Mutating a minibinder against a Bacillaceae glycosyltransferase

The binder covered a largely hydrophobic surface of a Bacillaceae glycosyltransferase, made up of several helices and neighbouring loops, with polar residues around its rim. The 64-residue starting design laid its single helix along this surface and added contacts from its strands and loops. All structures and binding effects described here were computed, not measured.

Target sequence: MIFVILGTQRFPMNRVIDEIDSLIEKGFLKREEVIIQNGYSKDSKYSTCYQMIGEEKFDDLLSRSNLIITHGGTSSIIKALRSNKKTIIVPRKAVFAEHVDDHQKEICEIFKNEGFAEVIEDIKELEDVIKRVQCNKYNELNLSNQLPNYILNNVLGIN

Starting binder: MLQPYLDLAAAKEILGGNYPDFEVYLEEDEETGDLTLVIYKKSEGRRYFIHYSIKEETFSIYVE

The two are predicted to dock like this:
Amino acid sequence: MIFVILGTQRFPMNRVIDEIDSLIEKGFLKREEVIIQNGYSKDSKYSTCYQMIGEEKFDDLLSRSNLIITHGGTSSIIKALRSNKKTIIVPRKAVFAEHVDDHQKEICEIFKNEGFAEVIEDIKELEDVIKRVQCNKYNELNLSNQLPNYILNNVLGIN
Amino acid sequence: MLQPYLDLAAAKEILGGNYPDFEVYLEEDEETGDLTLVIYKKSEGRRYFIHYSIKEETFSIYVE
Repeated sequence: MIFVILGTQRFPMNRVIDEIDSLIEKGFLKREEVIIQNGYSKDSKYSTCYQMIGEEKFDDLLSRSNLIITHGGTSSIIKALRSNKKTIIVPRKAVFAEHVDDHQKEICEIFKNEGFAEVIEDIKELEDVIKRVQCNKYNELNLSNQLPNYILNNVLGIN
Repeated sequence: MLQPYLDLAAAKEILGGNYPDFEVYLEEDEETGDLTLVIYKKSEGRRYFIHYSIKEETFSIYVE
């Protein structure tokens, strides 16, 4: 199963929906293998969409997925990587009215360059990147206790 | 550099999972992409904010 996460931000990412529909039409993807959290983006012609998903359902879909396709929100990326799923990131772009600026591009390039995920600039790359992600290995996201311990000890006064 | 984002994610996971007195969440500013860790300490009725500014490349801490 492929889980597509476009988030709940009020800026649609319709180009992602259109490309997924195109890949289903050409037989590369099966409609039943794609589930989409589309938020303010349009519905897929073929695959199941949820505008909003509660935390329990979201975690269930993550756990059942083999591949995550996510927008470039940092929280969404980290949640996907912490679930140890292969991840394709599609940064929101101002030129498509998907954000007010292109700040996601910088953050997404860091995830790519450090070997955590694939990043798509042109949505037409999606088919090739889906094929590549199946064969590649990616670094695991490991978290440090340094900041949590600092906050406990120095901000909250707890040992 | 990813380290500030990873640090905030670690704090959310550990503080939110291990301390029942805390309600912890991450907020992303839609315009700047800045991340803020919000810790609501139920016993105090106070919120603590750990903010990372992408532009300034710095953390700031404040309480409400």

Each mutant was built on and compared with the current lead, initially the starting design.

The first mutation was L to I at position 2, where the leucine rested against target I110 and F111. It was predicted to be deleterious, and the mutant could not be placed reliably on the target. Isoleucine branches close to the backbone and may have fitted this hydrophobic patch less well.

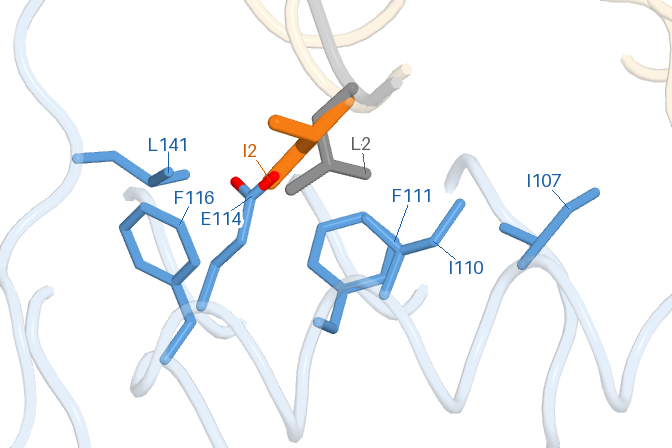
L to I at position 2 near target I110 and F111, with the old side chain gray, the new one orange and target residues blue. The close-ups each come from a single predicted structure, whose polar contacts are dashed; only those that persist from model to model count as bonds in the text.

Next came L to F at position 8, a helix residue touching target L147. The prediction was beneficial, and this mutant became the current lead. The phenylalanine kept the same partner, perhaps covering it more fully, while binder L15 gained target P148 and binder F22 gained target L152.

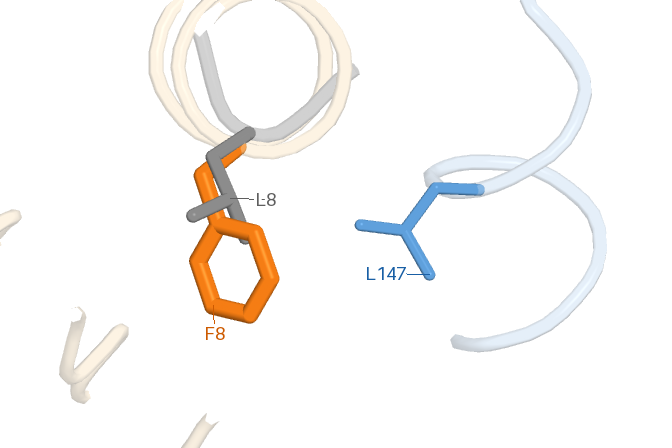
L to F at position 8, beside target L147.

One mutant combined I to H at position 14 with K to R at position 41. The isoleucine had packed against target N145 and P148, while the lysine, on the second strand, only grazed target L156 and I158. Together they were predicted to be strongly beneficial, and both were carried forward. The histidine retained P148, and the arginine lay against I158 and hydrogen-bonded to the backbone of L156. That bond offered a plausible explanation, but neither mutation was tested alone.

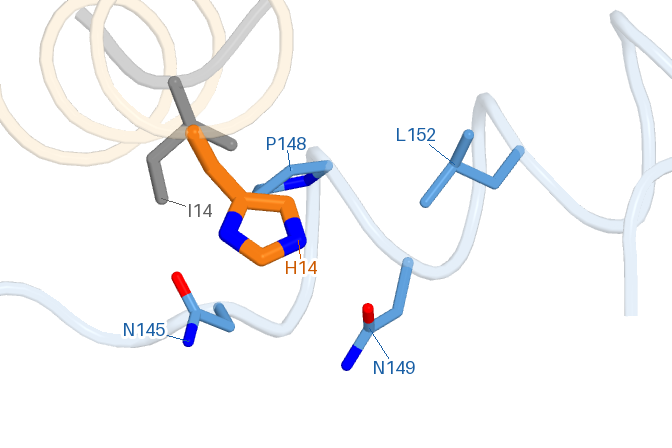
I to H at position 14, with target N145, P148, N149 and L152.

D to E at position 7 lengthened a side chain that sat against target L147. The predicted effect was strongly deleterious, and no dependable binding arrangement emerged. Since the charge was unchanged, the extra length may have been hard to accommodate.

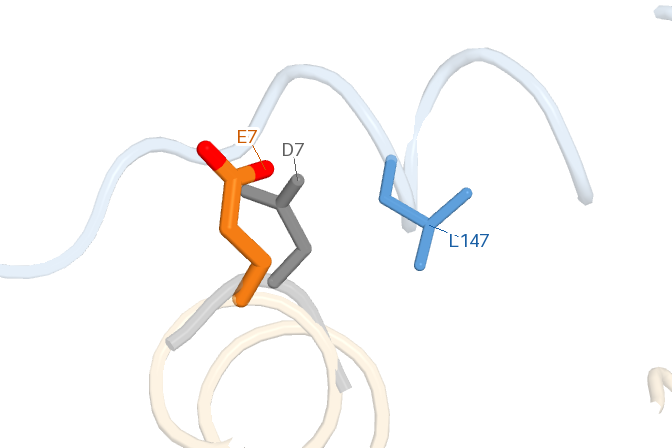
D to E at position 7 near target L147, with the mutant laid onto the earlier design's pose.

I to A at position 54 trimmed a loop residue that contacted target H103. This was predicted to be beneficial and gave the new current lead. The alanine made no lasting contact with the target, so the isoleucine contact was apparently dispensable, though the contacts did not explain the gain.

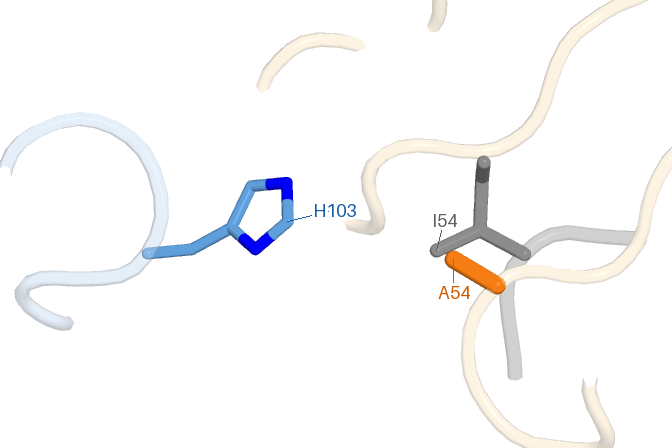
I to A at position 54, near target H103.

Y to F at position 5 removed the hydroxyl from a ring lying on target T74 and I107. Small as it was, the change was predicted to be strongly deleterious. The ring kept T74 but exchanged I107 for I78, and binder E28 lost a hydrogen bond to target S75. The hydroxyl may have helped orient the ring, although no hydrogen bond was identified for it.

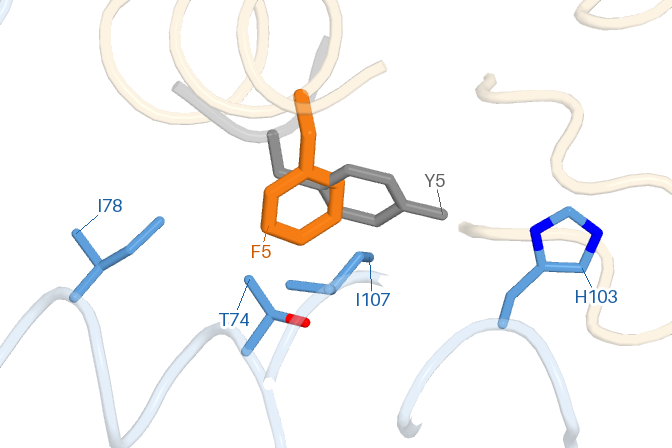
Y to F at position 5, among target T74, I78, H103 and I107.

L to I at position 6 altered a residue nestled among target I78, L141 and L143. The prediction was again strongly deleterious. Of those partners, the isoleucine kept only L141, and binder A10 lost target P148, suggesting that this site depended on leucine's shape as well as its hydrophobicity.

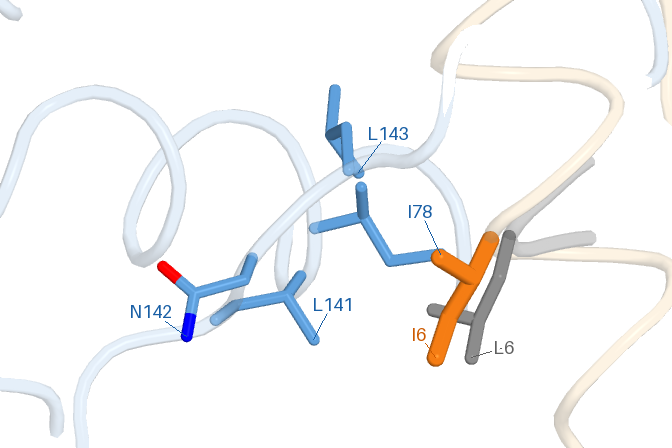
L to I at position 6, with target I78, L141 and L143.

L to K at the same position was then paired with Y to D at position 48, whose tyrosine lay across target V155 and L156. The pair was predicted to be strongly deleterious, with no reliable placement on the target. Both mutations put charges against hydrophobic surface, and either could have been responsible.

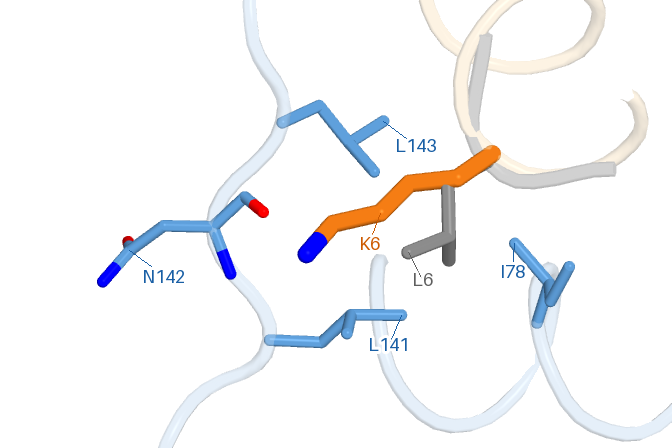
L to K at position 6 near target I78, L141 and L143, with the mutant laid onto the earlier design's pose.

Another double mutant carried E to Y at position 30 and Y to M at position 48. The glutamate had hydrogen-bonded to target Q9, and the tyrosine had covered target V155 and L156. A deleterious effect was predicted. The new tyrosine touched Q9 without the hydrogen bond, the methionine added target I151 to the existing partners, and binder R41 lost its bond to the target backbone. The missing hydrogen bonds may have outweighed the added packing, but the two mutations could not be separated.

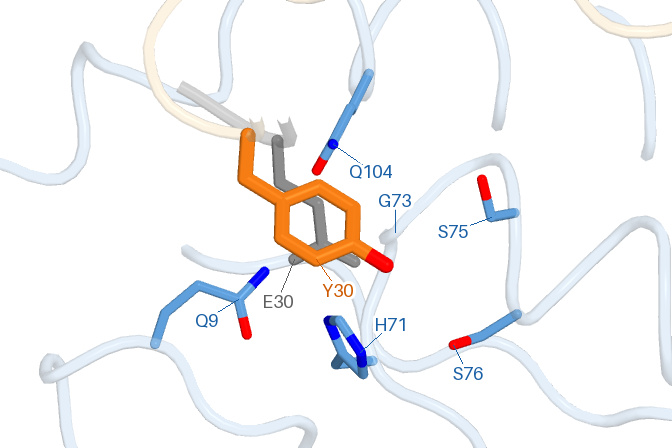
E to Y at position 30, with target Q9, H71 and S75.

L to I at position 15 changed a helix residue packed against target P148, I151 and L152. It was predicted to be neutral, and the current lead was kept. The isoleucine reached the same partners, so this site seemed to tolerate an aliphatic side chain of similar size.

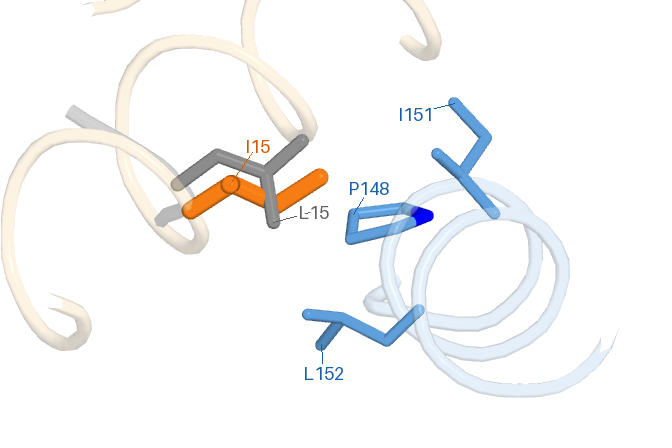
L to I at position 15, against target P148, I151 and L152.

L to Y at position 15 brought a ring to that same patch. This mutation was predicted to be strongly deleterious. The tyrosine kept the leucine's partners, added target L156 and hydrogen-bonded to the backbone of target P148 and L152. However, binder Y19 and F22 lost L152, and binder A11 lost P148, so the bulkier residue probably gained its contacts at its neighbours' expense.

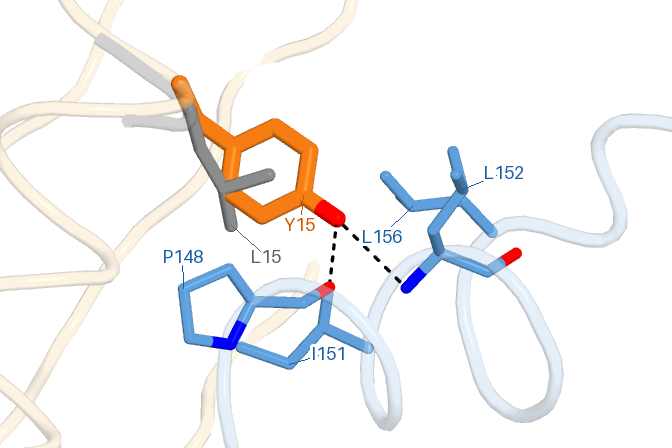
L to Y at position 15, with target P148, I151, L152 and L156.

With H to L at position 14, where the histidine touched target P148, the prediction was neutral and the current lead stayed unchanged. The leucine contacted both N145 and P148. Histidine therefore appeared unnecessary here, hinting, without proving, that R41 had supplied much of the earlier gain.

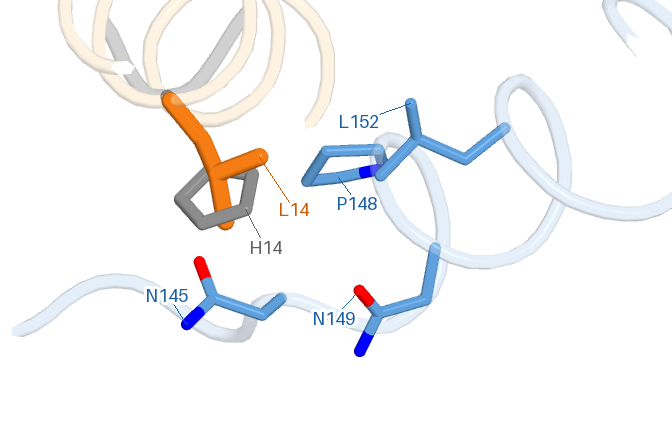
H to L at position 14, beside target N145 and P148.

A to F at position 11 enlarged a residue sitting directly against target P148. A strongly deleterious effect was predicted, and the position of the binder became uncertain. The two helices probably approached too closely here to admit a ring.

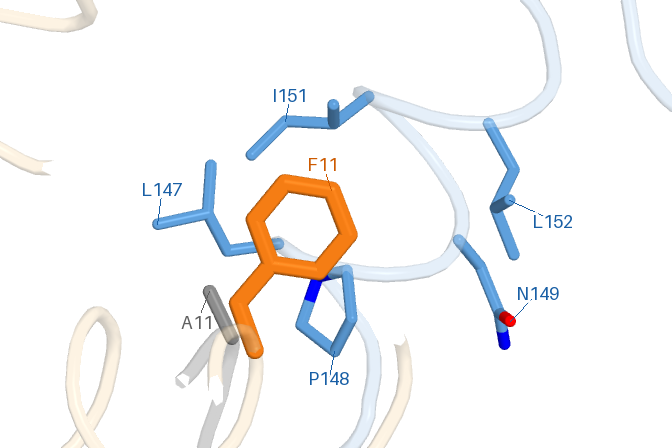
A to F at position 11 near target L147, P148 and I151, with the mutant laid onto the earlier design's pose.

L to Q at position 6 returned to the site formed by target I78, L141 and L143. It, too, was predicted to be strongly deleterious. The glutamine kept L141 and L143 but, like isoleucine, missed I78, again suggesting a need for a nonpolar side chain with leucine's reach.

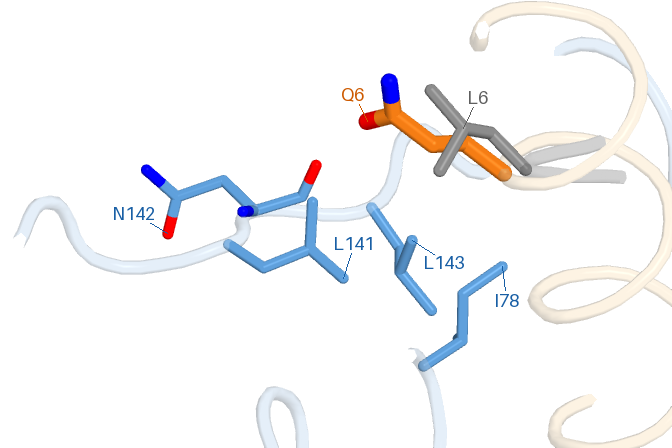
L to Q at position 6, with target I78, L141 and L143.

K to V at position 12 replaced a lysine that formed a salt bridge with target E55. The change was predicted to be deleterious. The valine found no stable partner, so the lost charge pair was the likely cost, perhaps compounded by valine's weaker preference for helices.

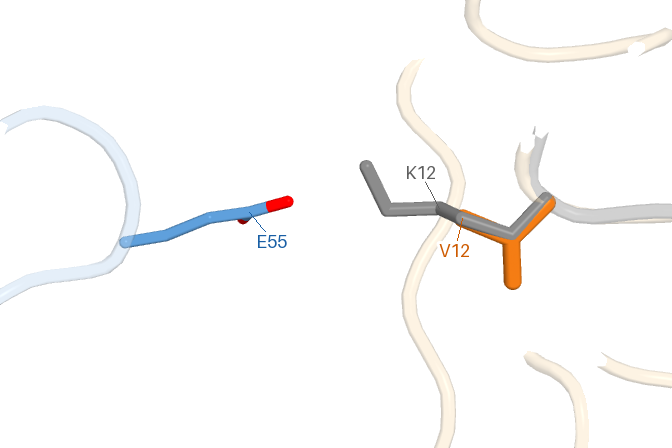
K to V at position 12, near target E55.

A to L at position 9 added bulk where the alanine only brushed target I78 and L143. Its predicted effect was strongly deleterious. The leucine packed against L143, but binder E13 lost its packing on target R82, and binder L15 and F22 lost contacts farther along. The larger side chain may have nudged the helix out of place.

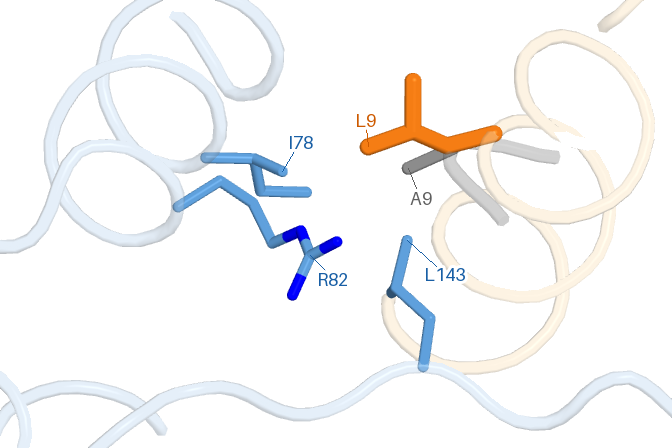
A to L at position 9, among target I78, R82 and L143.

The best design overall carried L to F at position 8, I to H at position 14, K to R at position 41 and I to A at position 54. Its interface was modelled with confidence, and it was predicted to bind far better than the starting design.

Final binder: MLQPYLDFAAAKEHLGGNYPDFEVYLEEDEETGDLTLVIYRKSEGRRYFIHYSAKEETFSIYVE

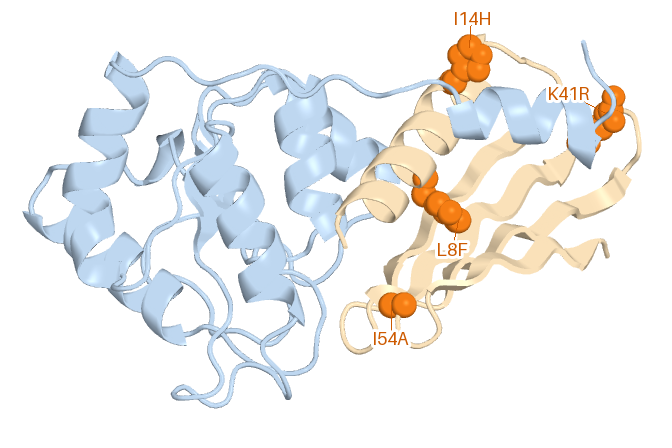
The final complex, with the target pale blue, the binder pale orange and side chains differing from the start shown as orange spheres.

For this target, the predictions favored a closely fitted binder helix: leucine at position 2 against target I110 and F111, tyrosine at 5 against T74 and I107, and leucine at 6 among I78, L141 and L143. They preferred aspartate at 7 and phenylalanine at 8 beside target L147, with small alanines at 9 and 11. Position 15 accepted leucine or isoleucine, and position 14 histidine or leucine. Beyond the helix, the best design covered the target's hydrophobic stretch from I151 to I158 with binder F22, Y48 and their neighbours, and needed only alanine at 54. Its polar links included binder K12 to target E55, binder E13 to target R82, and binder R41 to the backbone of target L156, although only K12 was tested alone. The predictions argued against added bulk at 9, 11 and 15, polar residues at 6, and even conservative swaps at 2, 5, 6 and 7.